# Nanobody design against an SRPBCC domain-containing protein

The target is an SRPBCC domain-containing protein from Alphaproteobacteria.

Target sequence: MKDIEISRTLGYPREMVWHALTDSGQLAAWLMPNDFRPEVGHRFTFTTKPAPGFDGIVRCEVLELSPPERLVISWRGGGLDTRVSFDLAETDEGTRLTLRHSGFAGLSNVIPRIALGFGWKDLLWKKLPGHLGAAGQSAPVAN

Starting nanobody, numbered sequentially along the chain: QVQLQESGGGLVQAGGSLRLSCAASGNTSGIKMMGWYRQAPGKEREFVAAINSGGRAFYADSVKGRFTISRDNAKNTVYLQMNSLKPEDTAVYYCASGGQRYWGQGTQVTVSS

Predicted structure:
């Protein structure tokens, strides 16, 4: 079964995009409520609405962490036993983010994989850039 | 080829200010985002600030409110105004183009207590 792979350029420095992927409060703002910590081996959850065959809890573990360029997590729930990777490369304009969701297997994963493809596209084209735009304003002068 | 040259580093007491400059020369027509990075002894290089071609600035949390990045596109120069300096700001400061394609040689900033 084909992996989900989505790539786009964001007009923000790589460090800023990295923090949006690795800060629990920021993840909650554009992705889902969670108890993420940026530590290899940390187990955490994302929480969302339940659906038939899915209790609304995505159970995850941080598998790889290479700041500020690579995060890999496991993604288990609703019959899925998959992995998600986020790769960040600096560009002249900002940051290229590549998301890959892999490990879909069997007929039971066909519909969830299609749904996640649309969901990830909405998140990366609308939600994440919207979050970064709100958070990316120049800092006030504190002096 | 693009060449980046930093200047303006030096020794300053805590609470003081410095202004770094980064002048770009060569074939600069492709330069879009420009940034400042720093590396303290025994630490990895870390992001400080960046500015895009339209003048929008971005900052690391550790320098927000104290540092201001700006650019003069006519001079192909980017500036980092550093105020309220702390000993933990001591580092070699590097200018880089977006994508980290081009780097300057670095300028030392030392903040004494």
């Amino acid at each position: 079964m084909k992996d989900i792979e989505i790539s786009r350029t964001l007009g923000y420095p790589r460090e800023m995009v990295w923090h949006a992927l690795t800060d629990s409060g920021q993840l909650a703002a554009w992705l889902m409520p969670n108890d993420f910590r940026p530590e290899v081996g940390h187990r955490f959850t994302f929480t969302t609405k339940p659906a038939p065959g899915f209790d609304g809890i995505v159970r995850c573990e941080v598998l790889e962490l290479s700041p500020p360029e690579r995060l890999v997590i496991s993604w288990r729930g609703g019959g899925l036993d998959t992995r998600v990777s986020f790769d960040l490369a600096e560009t002249d304009e900002g940051t290229r983010l590549t998301l890959r969701h892999s490990g879909f297997a069997g007929l039971s994963n066909v519909i969830p994989r299609i749904a996640l493809g649309f969901g990830w596209k909405d998140l990366l084209w609308k939600k994440l850039p919207g979050h970064l735009g709100a958070a990316g304003q120049s800092a006030p002068v504190a002096n | 080829q693009v060449q980046l040259q930093e200047s303006g580093g030096g020794l300053v007491q805590a609470g003081g200010s410095l202004r770094l400059s980064c002048a770009a020369s060569g074939n600069t027509s492709g330069i879009k985002m420009m940034g400042w990075y720093r590396q303290a002894p025994g630490k990895e290089r870390e992001f400080v600030a960046a500015i895009n071609s339209g003048g929008r600035a971005f900052y690391a949390d550790s320098v927000k409110g104290r540092f201001t990045i700006s650019r003069d596109n006519a001079k192909n120069t980017v500036y980092l105004q550093m105020n309220s300096l702390k000993p933990e700001d001591t580092a070699v400061y590097y200018c880089a183009s977006g994508g980290q394609r081009y780097w300057g040689q670095g300028t030392q900033v030392t903040v004494s207590s």

All structures and outcomes here are computed predictions, and none has been checked by experiment.

## 1. Q100H and R101Y

The CDR3 edits Q100H and R101Y give a variant inferior by the score to the template, meaning the best design so far, here the starting nanobody. In the template, Gln100 hydrogen-bonds to target Glu90, and Arg101 forms a salt bridge with target Asp92. The variant cannot be placed reliably, so neither edit can be singled out, and both are dropped.

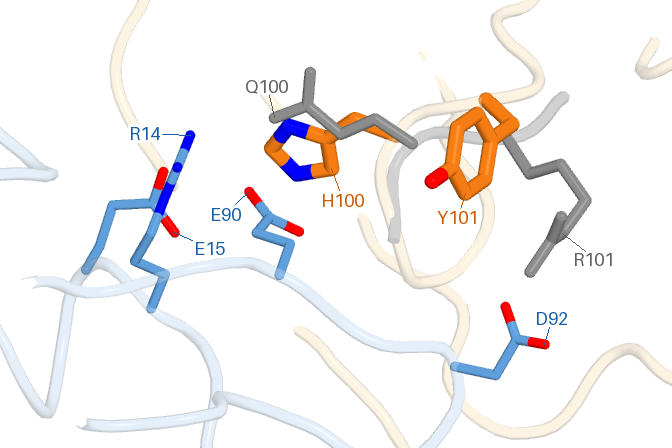
Q100H and R101Y near target Glu90 and Asp92, with old side chains gray, new ones orange and target residues blue. Here and below, any dashes link polar atoms that lie close in one sampled model; the description keeps to bonds found in a majority of the models.

## 2. R56Y and A57S

With R56Y and A57S in CDR2, the variant is inferior by the score. Arg56 donates a hydrogen bond to the backbone of target Gly133, whereas Tyr56 lies against target Gln137, Ala139 and Pro140. Ala57 only grazes the target, while Ser57 makes a main-chain hydrogen bond with target Ser138. The binder shifts, so these new contacts may come at the cost of overall fit.

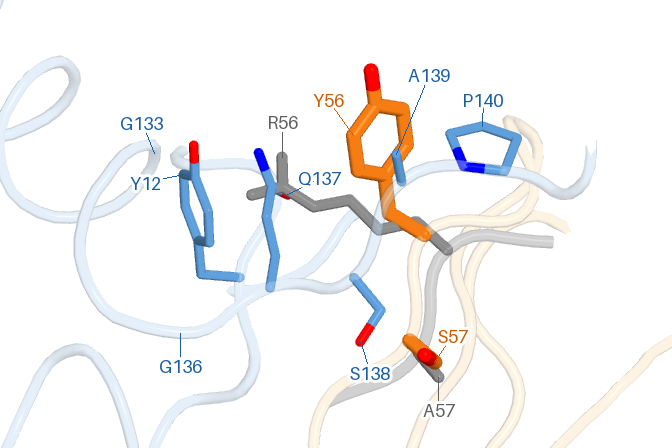
R56Y and A57S beside target Gly133 and the stretch from Gly136 to Pro140.

## 3. F58M

F58M in CDR2 is far inferior by the score. Phe58 rests on a largely nonpolar patch formed by target Tyr12, Pro13 and Met16, and with methionine no dependable pose emerges. A flexible chain is probably a poor substitute for a flat ring here, even though both are hydrophobic.

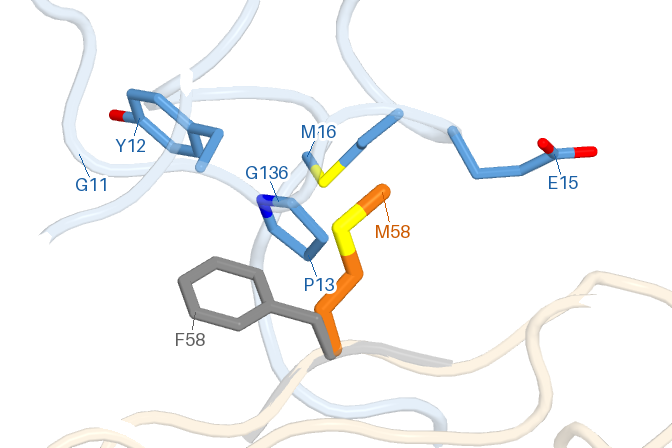
F58M laid onto the template's pose, near target Tyr12, Pro13 and Met16.

## 4. Q100L

The CDR3 edit Q100L leaves the score about level. Leucine keeps the packing against target Glu90 but cannot make glutamine's hydrogen bond, while binder Lys32 gains a salt bridge with target Glu93. The lost bond appears either dispensable or compensated. The template keeps Gln100.

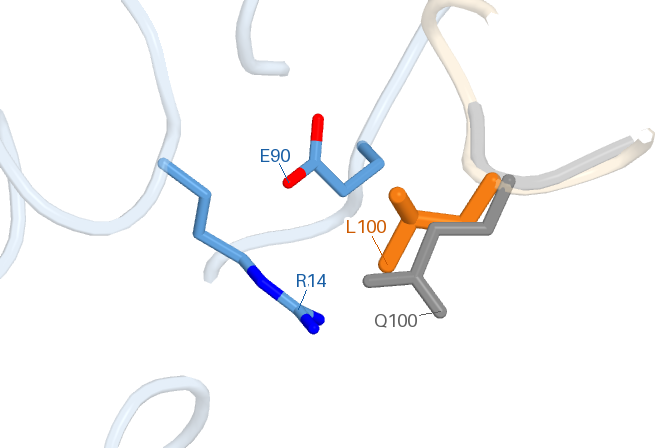
Q100L next to target Arg14 and Glu90.

## 5. K32Y

By the score, K32Y in CDR1 is greatly inferior. Lys32 lies against target Asp92, and the tyrosine variant has no trustworthy placement. A flexible, positive side chain plausibly suits this acidic loop better than a bulky neutral ring.

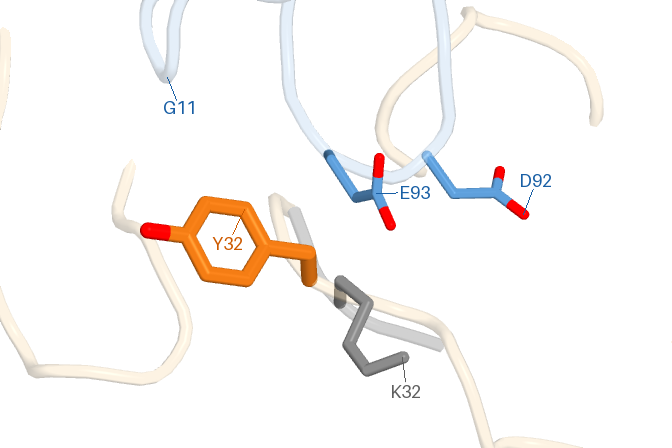
K32Y beside target Asp92 and Glu93.

## 6. F58Y

F58Y produces a variant that is inferior by the score. The ring still covers target Tyr12, Pro13 and Met16, and Tyr58 adds contact with target Gly136 and a hydrogen bond to the backbone of target Gly11. Elsewhere, binder Arg101 loses its salt bridge with target Asp92. These contacts do not clearly explain the decline, though its smaller size compared with F58M fits a preference for an aromatic ring.

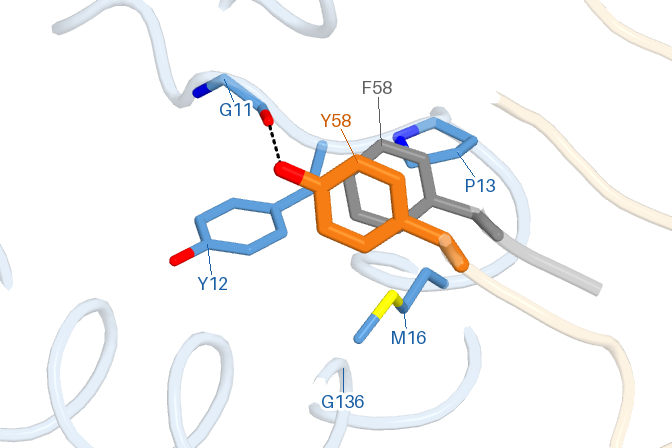
F58Y among target Gly11, Tyr12, Pro13, Met16 and Gly136.

## 7. G30S and G99H

Together, G30S in CDR1 and G99H in CDR3 are superior by the score, and both enter the template. Gly30 only skims target Asp92, and Ser30 makes no lasting contact. Gly99 has a main-chain hydrogen bond with target Thr91; His99 instead lies against target Glu90 and Thr91 and hydrogen-bonds to both the backbone and side chain of target Asp92.

Binder Ser53 also gains hydrogen bonds to target Glu93. Binder Arg56 trades its bond to target Gly133 for packing against Tyr12, and the salt bridge from binder Arg101 is lost. Histidine offers both a packing surface and a donor for the acidic loop, making it the likelier contributor, but the edits are not tested apart.

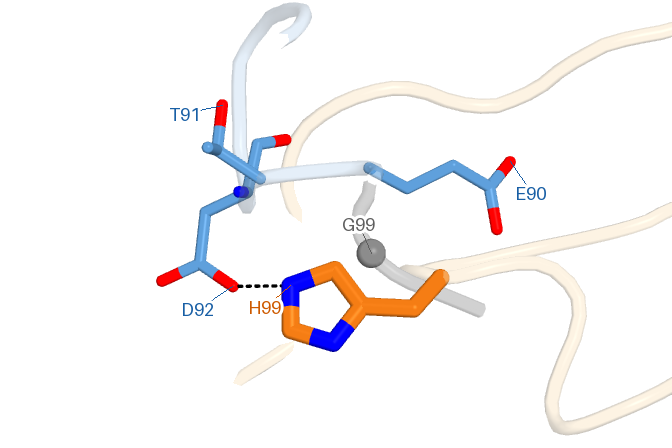
G99H against target Glu90, Thr91 and Asp92.

## 8. H99G and Q100R

The variant carrying H99G and Q100R is inferior to the new template by the score. Glycine recovers the main-chain bond with target Thr91 but gives up histidine's bonds to Asp92, and binder Ser53 loses its bonds to target Glu93. Arg100 replaces glutamine's hydrogen bonds to target Glu15 and Glu90 with salt bridges, but also approaches the positive target Arg14. Repulsion, the missing histidine or both may outweigh the new charge pairs.

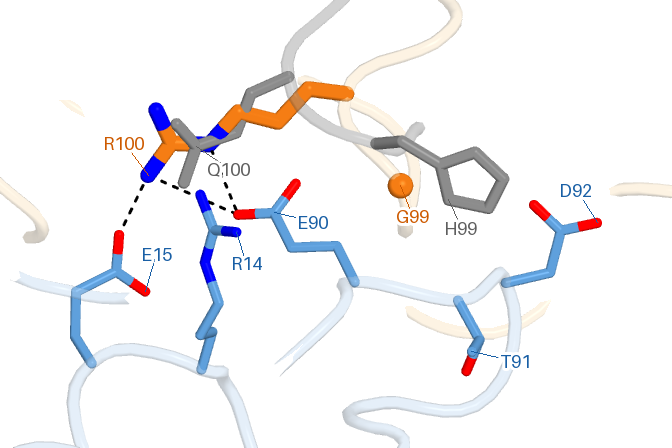
H99G and Q100R near target Arg14, Glu15, Glu90, Thr91 and Asp92.

## 9. N52L and H99G

Pairing N52L in CDR2 with H99G is far inferior by the score. In the template, Asn52 only brushes target Glu93, while His99 engages target Glu90 through Asp92. The variant finds no reliable pose. Both variants that remove His99 fare worse, which suggests that it matters, although each carries a second edit.

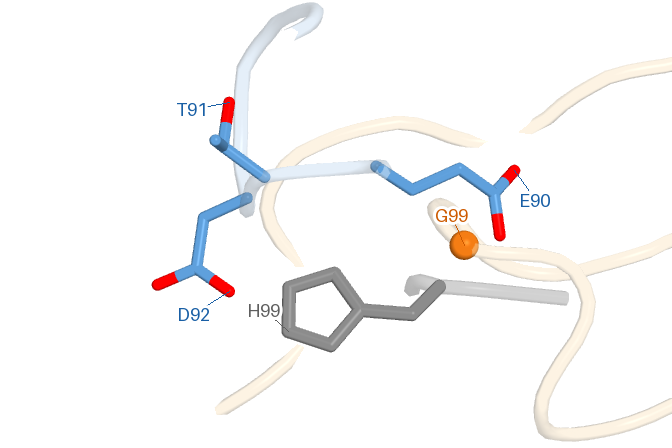
H99G laid onto the template's pose, beside target Glu90, Thr91 and Asp92.

## 10. M33I

M33I in CDR1 is inferior by a wide margin in the score. Met33 contacts target Pro13 and Glu93, and its main chain hydrogen-bonds to that of target Asp92. With isoleucine, the binder's placement is uncertain. A shorter, beta-branched side chain may be unable to span these two target loops.

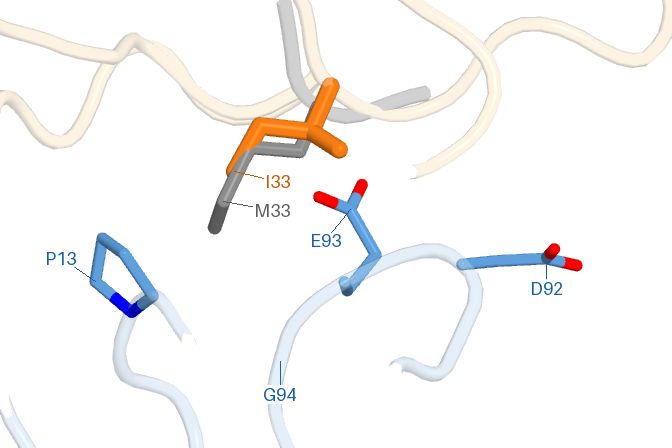
M33I laid onto the template's pose, near target Pro13, Asp92, Glu93 and Gly94.

## 11. K32L and A50V

K32L and A50V make the variant much inferior by the score. Lys32 lies along target Asp92 and Glu93, and Ala50 in CDR2 lightly touches target Pro13. No convincing complex is predicted after the edits. Losing the positive charge could be responsible, as could crowding at Pro13.

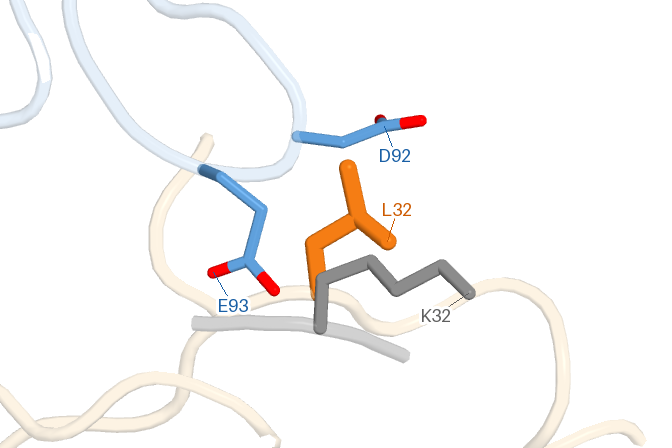
K32L laid onto the template's pose, next to target Asp92 and Glu93.

## 12. M33H

By the score, M33H is far inferior. The binder adopts a different pose, in which His33 meets target Met16 in place of methionine's partners Pro13, Asp92 and Glu93. Taken with M33I, this suggests that the site suits a flexible, unbranched, nonpolar side chain.

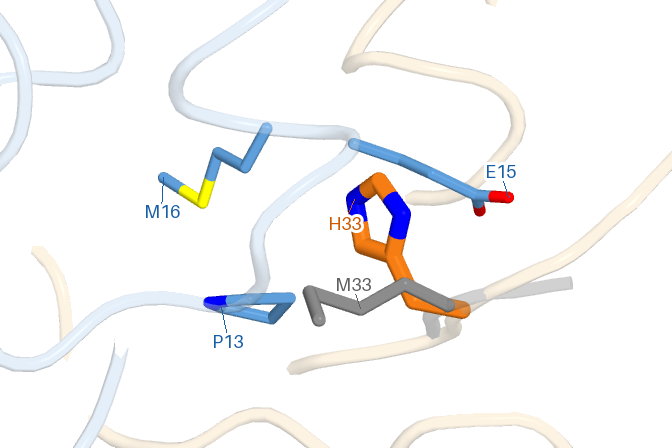
M33H near target Pro13, Glu15 and Met16, with the old binder laid onto the new pose.

## 13. A50I

A50I on its own is greatly inferior by the score. Ala50 just reaches target Pro13, and the isoleucine variant does not settle into a credible pose. A light contact need not mean spare room: the larger side chain may crowd the target or neighboring binder residues.

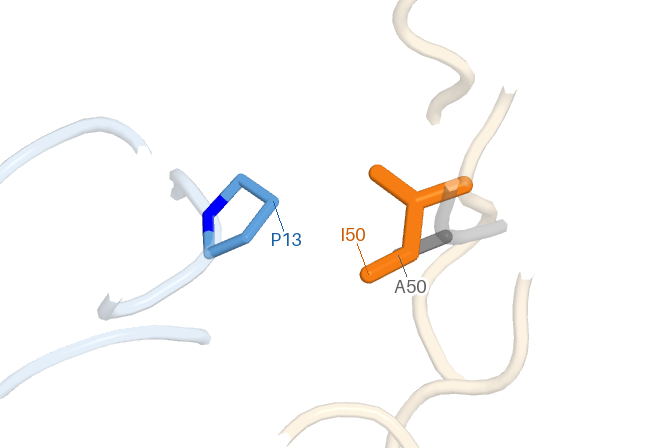
A50I facing target Pro13.

## 14. G98Y

The CDR3 edit G98Y is superior by the score and joins the template. Gly98 hardly reaches target Glu90, whereas Tyr98 rests against both Glu90 and Pro13. Binder Arg101 gains a salt bridge with target Glu90, as binder Gln100 loses a hydrogen bond and packing there. The ring probably fills space that glycine leaves open, and aromatic faces generally pair well with proline.

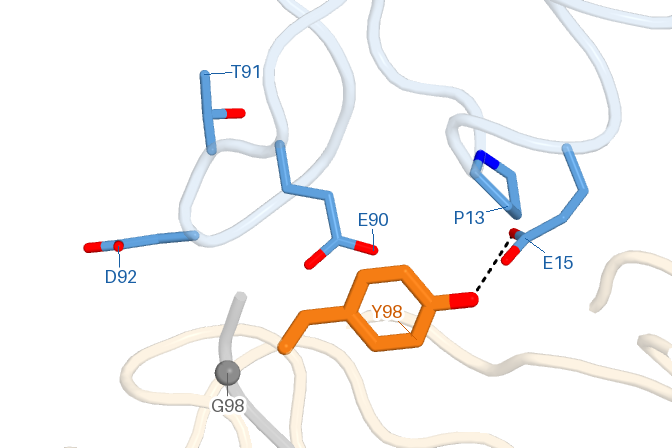
G98Y with target Pro13, Glu15 and Glu90 through Asp92.

## 15. K32P and Y59M

Combining K32P with Y59M in CDR2 gives a variant far inferior by the score. Lys32 contacts target Asp92 and Glu93, while Tyr59 only grazes target Ser138. The variant cannot be positioned with confidence. Proline removes the charge and may distort the backbone beside binder Met33, though an effect of Y59M cannot be excluded.

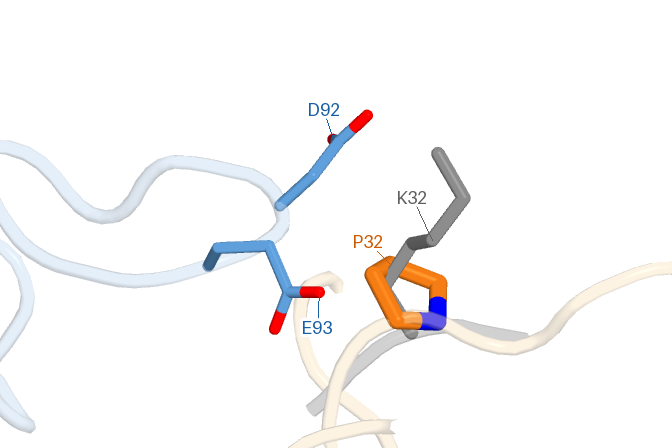
K32P laid onto the template's pose, beside target Asp92 and Glu93.

## 16. S53T and G55R

The CDR2 edits S53T and G55R are inferior by the score. Ser53 hydrogen-bonds to target Glu93 through both backbone and side chain; Thr53 keeps the side-chain bond and adds packing, but loses the backbone bond. Gly55 has no stable contact, and Arg55 merely skims target Val141. The lost bond may contribute, with little gained from the arginine.

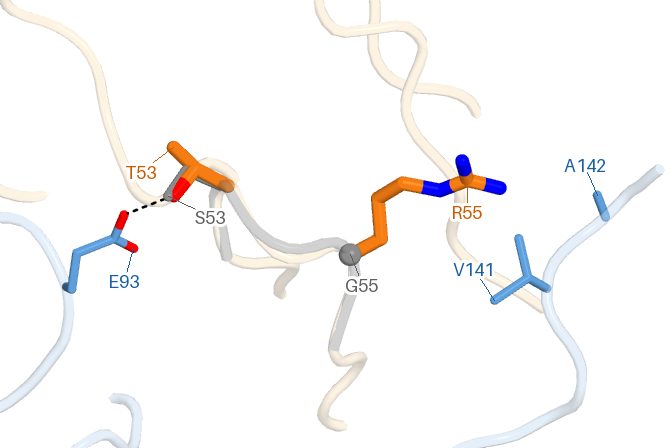
S53T and G55R near target Glu93, Val141 and Ala142.

## The final design

The best design is variant 14, which carries G30S, G98Y and G99H. It is far superior to the start by the score, and its interface is predicted with moderate confidence.

Final sequence: QVQLQESGGGLVQAGGSLRLSCAASGNTSSIKMMGWYRQAPGKEREFVAAINSGGRAFYADSVKGRFTISRDNAKNTVYLQMNSLKPEDTAVYYCASYHQRYWGQGTQVTVSS

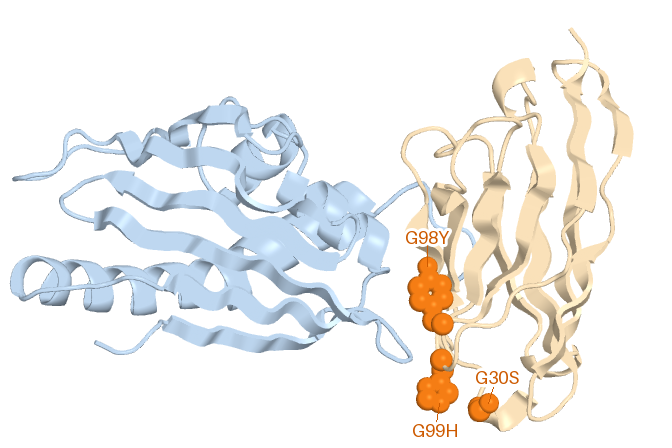
The final complex, with the target pale blue, the binder pale orange and the side chains changed from the start as orange spheres.

## What this target wants

The predictions favor a binder that covers two neighboring target surfaces. At the patch of target Tyr12, Pro13 and Met16, they favor aromatic rings at binder Phe58 and Tyr98, a flexible Met33 and a small Ala50. Along the acidic stretch from target Glu90 to Glu93, they favor positive residues and hydrogen-bond donors: binder Lys32, Ser53, His99 and Arg101. Support for the last three comes from contacts and paired edits only. Framework Tyr37 and Phe47 also meet the target at Glu15, but are untested.

The predictions argue against enlarging binder Ala50, making position 33 branched or polar, removing the ring at 58, or replacing Lys32 with a neutral residue. Extra polar contacts are not enough by themselves, since the variants with Tyr58 and Arg100 both add some and are still inferior by the score.